# An antibody against an Acinetobacter Arm domain

An asparagine on one of the target's helices lies at the heart of this site, ringed by the antibody's heavy-chain loops. Beyond it are several phenylalanines and a patch rich in lysine and arginine. The target is an Arm DNA-binding domain-containing protein from Acinetobacter, and the binder is an antibody Fv made of VH and VL domains. All structures and binding effects here are computed with a model, not measured.

Target sequence: MSLTEIKVRQAHCKEKTCFLSDEDGLSLKIEPNGRKSWSYRYTDPKTKKRRRIQLGLYPDLSLKKARQVRDDFRDNNFCFEKET

Starting design: VH: QVQLQQSDAELVKPGASVKISCKASGYNSTKINIHWVKQKPEQGLEWIGYINIKKGTAKYNEKFKGKATLTADKSSSTAYMQLNSLTSEDSAVYFCKMNSYDYWGQGTTLTVSS VL: DIVMTQSQKFMSTSLGNRVSVTCKASQNIDFLVAWFQQKPGQSPKTLIYSASTAASGVPDRFTGSGSGTDFTLTINNVQSEDLAEYFCQQYLFPPETFGGGTKLEIK

The predicted pose of the binder on its target:
């Protein structure tokens, strides 16, 4: 399910870190102290391992900009499939 | 084997424009970003930008906006970089590379001389 | 822009030794660092990506480590063909930026 600006602004996690999913591997990480950061999860094409990177802090990085950074990263860093 | 083949060295006069090509082959992917990097003999490497060959969309280092124009021909898997209003500061070796960290082309030497 | 600093511009070593090339980022870039080898008159060759993952065909004696801001390329059992310049690069945030390079000489 996609996030909205309102959901991002109002999001809370009470006792432990939680994640609210956007689309295409992007999620909002929310810590109990109120810190919000953008997380992007992807599969490394060469090693096939799942990896997670942090794209930046909310509100410095808005939902719109976080989606842009995800898309730019994805376009730049998806490896080619090996020829068979 | 993946390969990036760049066009030959260029000798041009100040004020001219040049268009350097980078042909990609040996890959099996629909998502190819071709990055461009400048290297001067006494200086390090500078990232110019990239173009997505399929979409034709480009992103630029702000430093190179107005100097470089990136285009692509999807049918030939070829990316192009046009450099405008050339000065001696544009004399360098220009590399293309596939995505952020993958294969590098052989380089194209540009000499801007009167 | 993120500054990548390679504080050692020159290093000298002997065959068979172990050397470490360092790279420091001006801000946290997680593990999104690549290392390149460039021999004189040649294009760069990718050695390491994602801080520690070897590129295809790279000898096992090349290893990468680090995360956050401090990264290291280690060359074990240095060979004569390792005479080159080594660059780090961050590719998390545009503009992608490179270290100034470290030239390795072999006595």
């Amino acid at each position: 399910m996609s996030l909205t600006e309102i959901k991002v602004r109002q999001a809370h996690c009470k006792e432990k870190t939680c994640f609210l999913s956007d689309e295409d591997g992007l999620s909002l990480k929310i810590e109990p102290n109120g810190r919000k950061s953008w997380s992007y999860r992807y599969t490394d094409p060469k090693t096939k391992k799942r990896r997670r990177i942090q794209l930046g802090l909310y509100p410095d990085l808005s939902l719109k900009k976080a989606r842009q950074v995800r898309d730019d990263f994805r376009d730049n860093n998806f490896c080619f499939e090996k020829e068979t | 084997q993946v390969q990036l083949q760049q066009s030959d060295a260029e000798l041009v006069k100040p004020g001219a424009s040049v268009k350097i090509s980078c042909k990609a082959s040996g890959y099996n992917s629909t998502k190819i970003n071709i990055h461009w990097v400048k290297q001067k003999p006494e200086q390090g490497l500078e990232w110019i930008g990239y173009i997505n060959i399929k979409k034709g969309t480009a992103k630029y280092n702000e430093k190179f906006k107005g100097k470089a124009t990136l285009t692509a021909d999807k049918s030939s898997s070829t990316a192009y970089m046009q450099l405008n209003s050339l000065t001696s500061e544009d004399s360098a070796v220009y590399f293309c590379k596939m995505n952020s960290y993958d294969y590098w082309g052989q380089g194209t030497t540009l000499t801007v001389s009167s | 822009d993120i500054v990548m600093t390679q504080s050692q511009k020159f290093m000298s070593t002997s065959l068979g030794n172990r050397v470490s090339v360092t790279c420091k980022a001006s801000q946290n870039i997680d593990f999104l660092v690549a290392w390149f080898q460039q021999k004189p008159g040649q294009s760069p060759k990718t050695l390491i990506y994602s801080a520690s993952t070897a590129a295809s065909g790279v000898p096992d004696r090349f290893t990468g480590s680090g995360s956050g801001t401090d990264f290291t390329l280690t060359i074990n059992n240095v060979q004569s063909e390792d005479l080159a310049e080594y660059f780090c690069q961050q590719y998390l945030f545009p503009p992608e930026t490179f270290g100034g390079g470290t030239k390795l000489e072999i006595k």

Numbering is sequential along each chain and follows no antibody scheme. Antibody residues are marked VH or VL. Each variant is made from the incumbent, the best design so far, and compared with it.

## The VH loops around target Asn76 and Phe80

The first variant combines VH Tyr50Asn and VH Lys59Ile. The tyrosine rests against target Asn76, and the lysine forms a salt bridge with target Asp72. The pair is predicted to be damaging. The model cannot place this variant reliably, so its contacts are unknown. Losing the ring, the charge or both could be responsible.

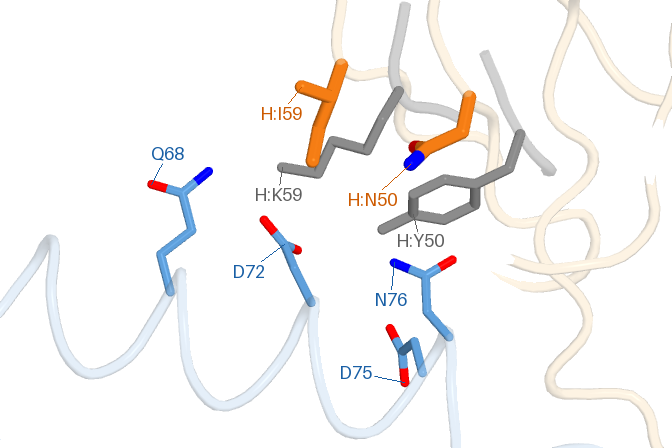
VH Tyr50Asn and VH Lys59Ile, with old side chains in gray, new ones in orange, and target Gln68, Asp72, Asp75 and Asn76 in blue. Here and below, any dashes link polar atoms that lie close in one sampled model; the discussion ignores those that don't recur across predictions.

VH Ile32Leu moves a branch in a side chain that leans on target Phe80. It comes out behind in the prediction, with no trustworthy structure to inspect. Isoleucine branches next to the backbone and leucine one carbon farther out, so shape may matter here even when size is unchanged.

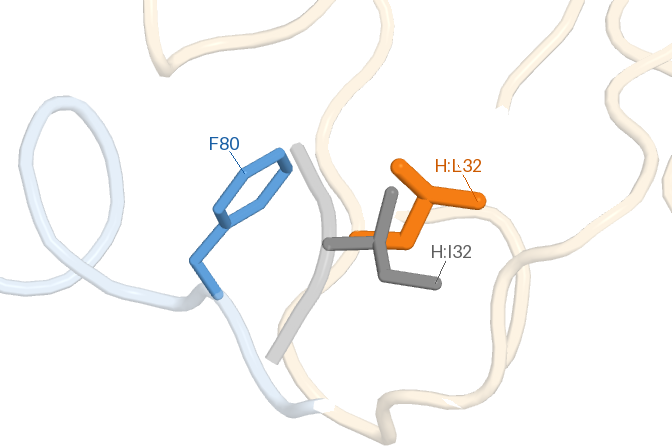
VH Ile32Leu beside target Phe80.

VH Tyr50Ile exchanges the ring next to target Asn76 for a shorter, aliphatic group. The predicted effect is negative, and the binding arrangement is uncertain. Because this replacement stands alone, it suggests that hydrophobic character is not enough to stand in for tyrosine's reach, flat face or hydroxyl.

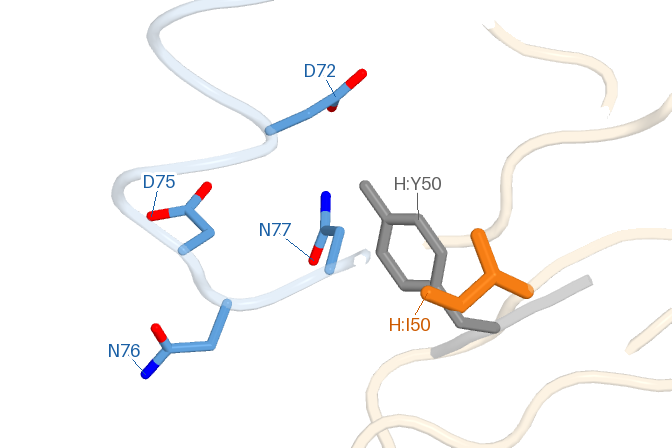
VH Tyr50Ile with target Asp72, Asp75, Asn76 and Asn77.

## The target's strands and neighboring helix

VL Phe93Val shrinks a CDR-L3 side chain that lies against target Leu55. By the model, the variant is less likely to bind. No dependable complex emerges, but valine may simply be too short to cover the leucine.

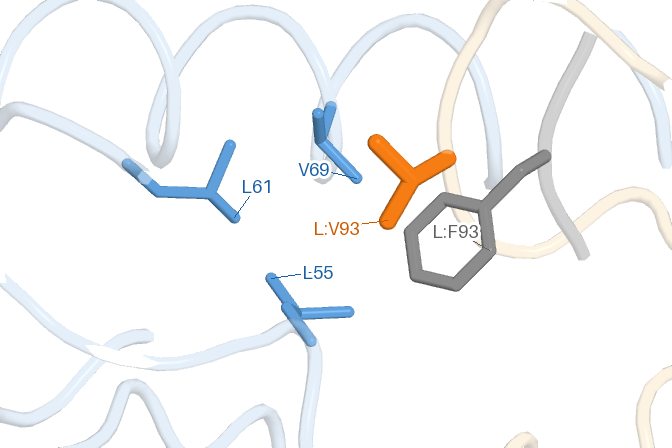
VL Phe93Val with target Leu55, Leu61 and Val69.

VH Asn33Lys comes together with VL Thr53Val. The asparagine hydrogen-bonds to target Asn76 and to the backbone of target Asp75, while the threonine only grazes target Thr47 and Arg51. This variant falls behind in the prediction and cannot be positioned with confidence. Lysine would struggle to reproduce an amide's compact hydrogen bonding, although either replacement could be at fault.

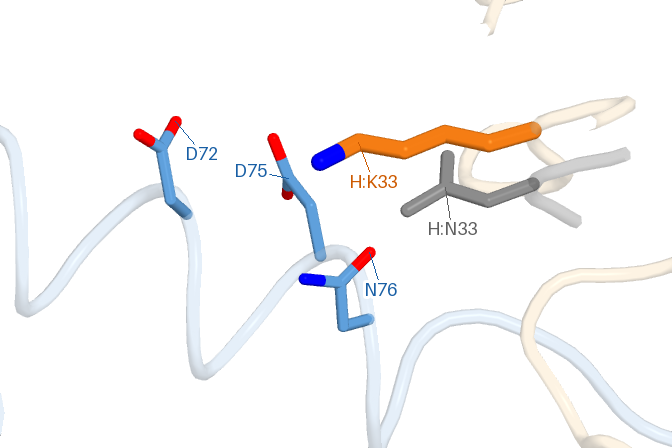
VH Asn33Lys with target Asp72, Asp75 and Asn76.

VL Leu92Phe enlarges a residue in faint contact with target Ile53, Gln54, Leu55 and Phe73. The modelled interface deteriorates, and the starting design remains the incumbent. The geometry is too uncertain to show why, but a light contact need not mean there is room for a ring.

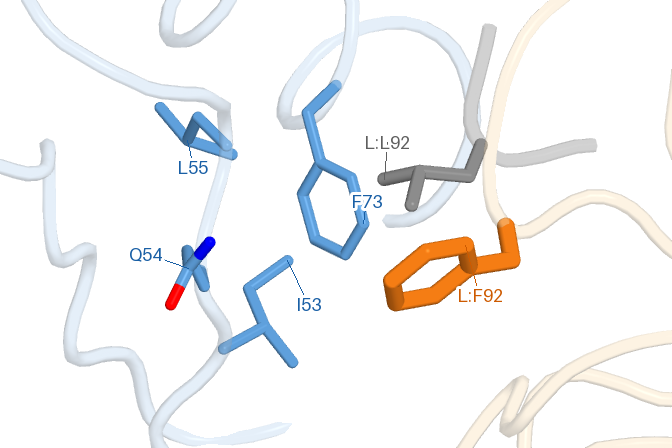
VL Leu92Phe among target Ile53, Gln54, Leu55 and Phe73.

VL Leu32Ile is paired with VL Thr53Asp. The leucine sits against target Ile53 and Phe73, and the threonine skims target Thr47 and Arg51. The variant comes out far ahead in the prediction and becomes the incumbent, carrying both replacements forward.

VL Ile32 keeps the same hydrophobic partners. VL Asp53 meets target Thr47 and forms salt bridges with target Lys49 and Arg51, while VL Leu92 settles onto target Phe73. Matching a basic patch with a carboxylate is the likeliest explanation, despite the like charge of nearby target Asp44. Neither replacement is tested alone, however, so the credit belongs to the pair.

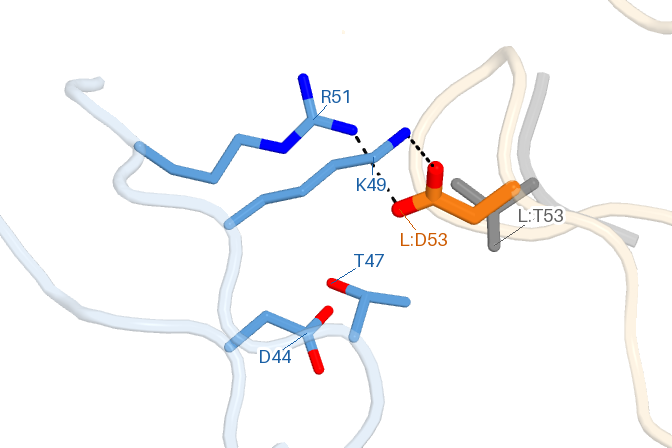
VL Thr53Asp with target Asp44, Thr47, Lys49 and Arg51.

## VH along the target's Phe80 loop

VH Ile32Val shortens a side chain that, in the new incumbent, only brushes target Cys79. It is predicted to be tolerated, with no real gain, and is not kept. The valine makes slight contact with target Phe80. Unlike leucine, it preserves branching next to the backbone, which may explain the tolerance, though the two are tested in different incumbents.

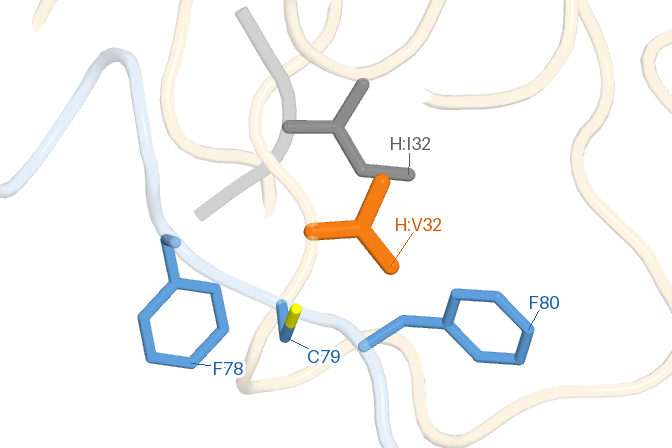
VH Ile32Val near target Phe78, Cys79 and Phe80.

VH Ser100Gly removes a small CDR-H3 side chain at the fringe of target Lys46, Asn76, Asn77, Cys79 and Phe80. The prediction is essentially unchanged, and the incumbent stays. Glycine still grazes the two asparagines, suggesting that the serine side chain contributes little in this design.

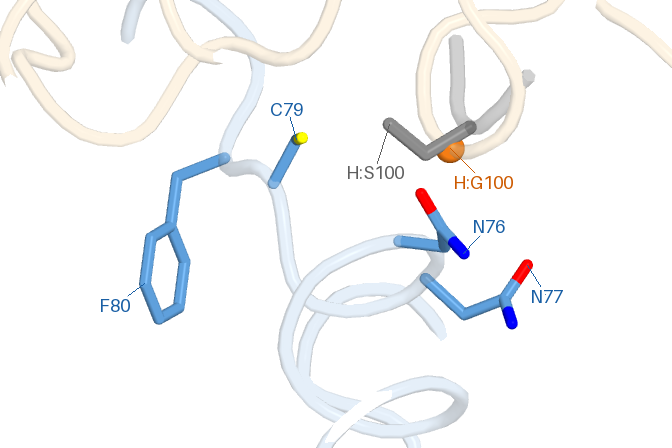
VH Ser100Gly with target Asn76, Asn77, Cys79 and Phe80.

## CDR-L3 and CDR-L1

VL Pro94Leu replaces a residue with no lasting target contact. The modelled interface improves, and the replacement joins the incumbent. Leucine reaches target Asp72, against which VH Lys59 now also rests. Nearby, VL Tyr91 gains contact with target Phe73, and VL Phe93 with target Val69. Proline restricts the backbone, so removing it may let the whole loop fit the helix more closely while leucine adds surface of its own.

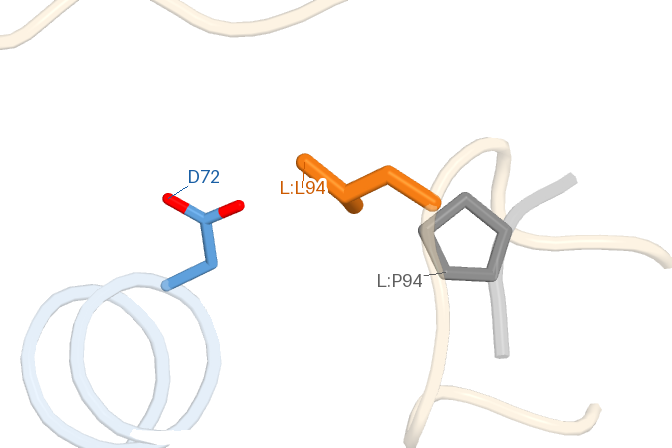
VL Pro94Leu beside target Asp72.

VL Ile29Val trims a CDR-L1 residue that likewise has no persistent partner on the target. The predicted effect is negative. Valine makes no steady contact either, yet packing is lost between VH Asn33 and target Asn76, and between VH Lys59 and target Asp72. Local contacts do not explain this. The isoleucine may support its loop from within.

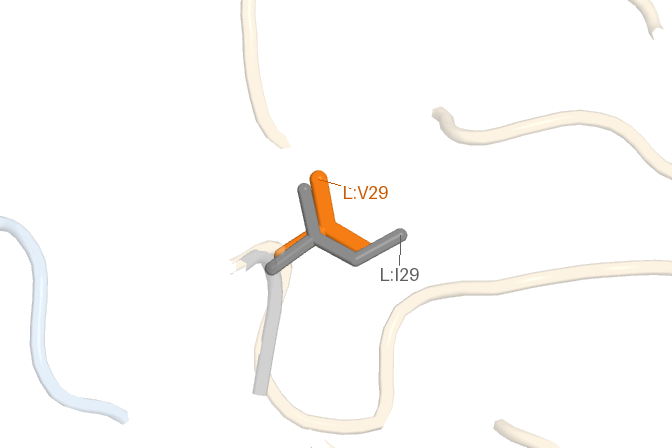
VL Ile29Val, with no target residue near enough to be drawn.

## Polar and charged contacts

VH Tyr50Gly and VH Ser100Asn both alter neighbors of target Asn76, which the tyrosine presses against and the serine only just reaches. The combination is predicted to be damaging. Neither new residue holds a target contact, and VH Asn33 and VH His35 lose their hydrogen bonds to target Asn76. Gains elsewhere, including a salt bridge from VH Lys55 to target Asp75, do not compensate. The tyrosine may brace this polar network, as fits its earlier replacements, but VH Ser100Asn could share the blame.

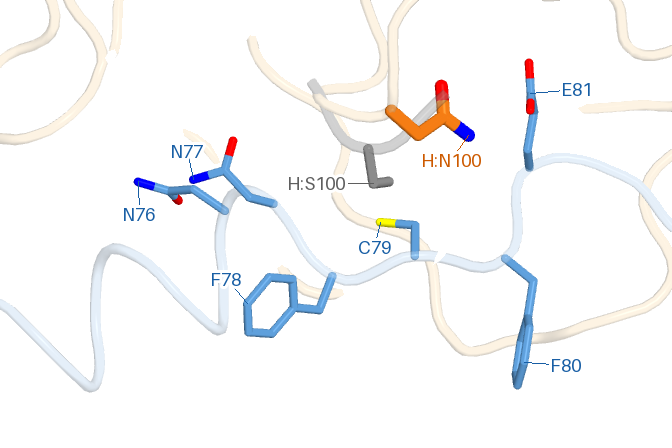
VH Ser100Asn beside the target segment from Asn76 to Glu81.

VH Lys31Arg is combined with VL Asp53Tyr. The lysine forms a salt bridge with target Asp75 but lies near the like-charged Arg74. The aspartate pairs with target Lys49 and Arg51, close to the acidic Asp44. This variant is less likely to bind, by the model.

VH Arg31 only skims target Asp75 and Phe78. VL Tyr53 rests on target Thr47 and hydrogen-bonds to Lys49. Both positions shed a repulsion but lose their salt bridges, which suggests that the attractions are worth more. How the cost divides between them is unknown.

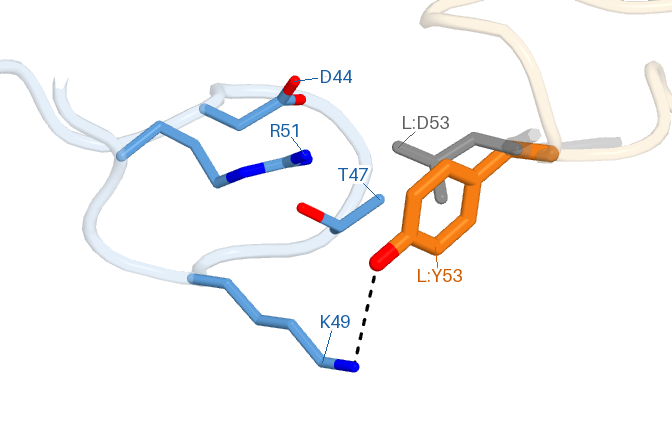
VL Asp53Tyr with target Asp44, Thr47, Lys49 and Arg51.

## The hydrophobic patch at target Phe73

VL Leu92Phe returns, now in an incumbent whose leucine sits firmly against target Phe73. The modelled interface deteriorates sharply. The new ring touches target Ile53, Leu55 and Phe73, but VL Tyr91 loses its packing with target Phe73, as does VH Lys59 with target Asp72. The bulkier residue probably gains its contacts by displacing others.

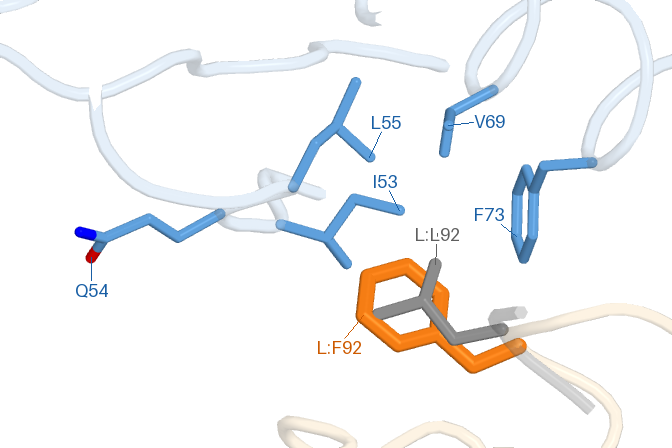
VL Leu92Phe among target Ile53, Gln54, Leu55, Val69 and Phe73.

VL Leu92Ser puts a small polar group in place of the same leucine on target Phe73. It comes out far behind in the prediction. Serine finds no stable partner, the same packing by VL Tyr91 and VH Lys59 disappears, and VH His35 no longer packs against target Asn76. Taken with phenylalanine, this points to a position that needs a hydrophobic side chain of about leucine's size.

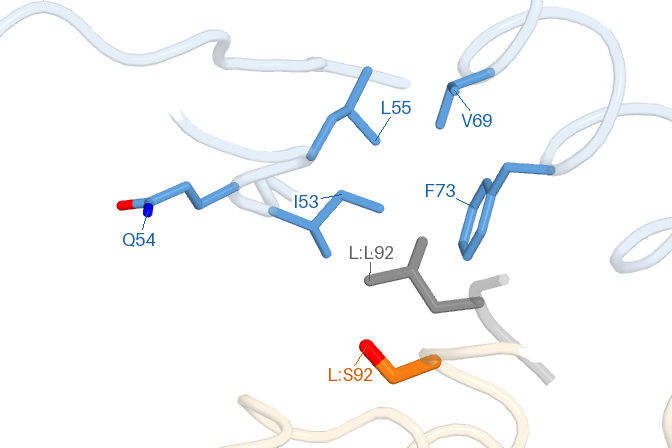
VL Leu92Ser among target Ile53, Gln54, Leu55, Val69 and Phe73.

## The VH edge at target Phe78 and Phe80

VH Gly26Val and VH Asp102Ser change two residues that make no sustained contact with the target. The pair is predicted to be advantageous, and both enter the incumbent. The valine lies against target Phe80, and the serine hydrogen-bonds to the backbone of target Phe78. VH Lys31 also comes to rest on target Phe78 and is no longer close to Arg74. A closer fit to this aromatic loop plausibly explains the gain, though neither replacement can be credited separately.

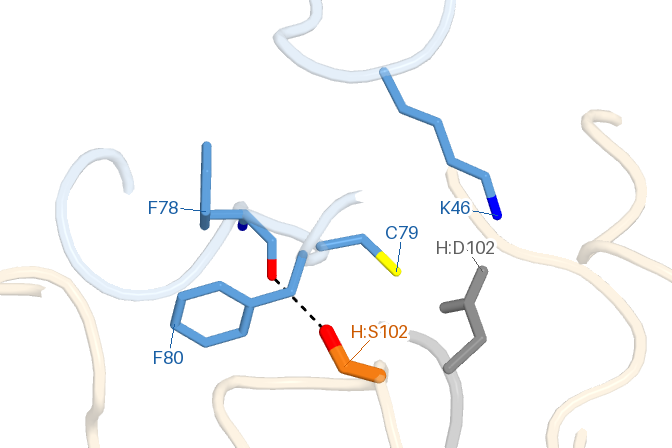
VH Asp102Ser with target Lys46, Phe78, Cys79 and Phe80.

VH Ile32Val is tried in this new setting, where the isoleucine lightly touches target Phe80. The predicted effect is neutral, so isoleucine is retained. Valine sits more fully against that ring, and VL Ser56 gains a hydrogen bond to target Glu81, but these contacts bring no clear benefit. Either residue seems to fit the position.

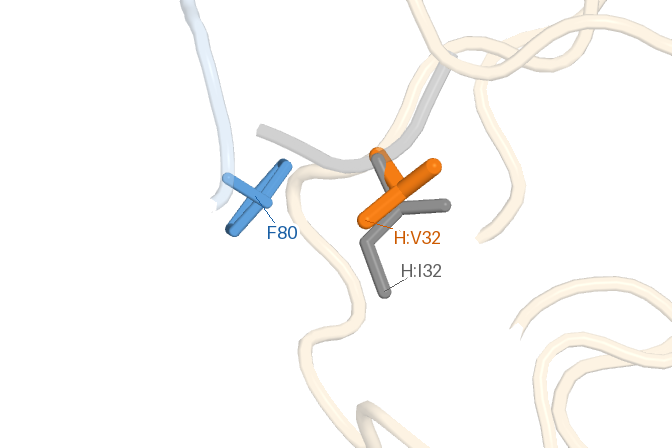
VH Ile32Val beside target Phe80.

## The whole interface

The best design carries VH Gly26Val and Asp102Ser together with VL Leu32Ile, Thr53Asp and Pro94Leu. It comes out far ahead of the start in the prediction, and its interface is modelled with confidence.

Final design: VH: QVQLQQSDAELVKPGASVKISCKASVYNSTKINIHWVKQKPEQGLEWIGYINIKKGTAKYNEKFKGKATLTADKSSSTAYMQLNSLTSEDSAVYFCKMNSYSYWGQGTTLTVSS VL: DIVMTQSQKFMSTSLGNRVSVTCKASQNIDFIVAWFQQKPGQSPKTLIYSASDAASGVPDRFTGSGSGTDFTLTINNVQSEDLAEYFCQQYLFLPETFGGGTKLEIK

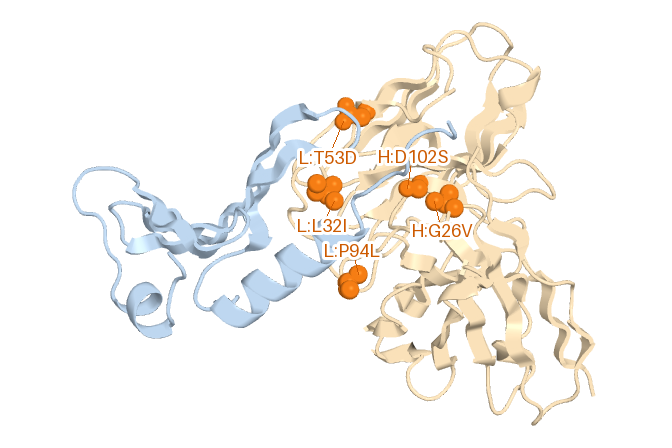
The final complex, with the target in pale blue, the binder in pale orange and side chains that differ from the start as orange spheres.

Around target Asn76, the predictions favor compact hydrogen-bonding side chains, VH Asn33 and VH His35, backed by the ring of VH Tyr50. Along the adjoining loop, they favor hydrophobic cover for target Phe80 from VH Val2, Val26 and Met98, with VH Asn99 and Ser102 bonding to the backbone of target Phe78.

The hydrophobic surface formed by target Ile53, Leu55, Val69 and Phe73 is best matched, in the model, by aromatic VL Phe31, Tyr91 and Phe93 and aliphatic VL Ile32 and Leu92. Beside it, VL Leu94 is preferred to proline. The favored designs also pair opposite charges, with VL Asp53 facing target Lys49 and Arg51, and VH Lys59 facing target Asp72.

The predictions argue most strongly against a bulky ring or a small polar residue in place of VL Leu92. They also discourage removing the rings of VH Tyr50 or VL Phe93, shortening VL Ile29, putting leucine at VH position 32, and combinations that give up the salt bridges or the hydrogen bonds to target Asn76.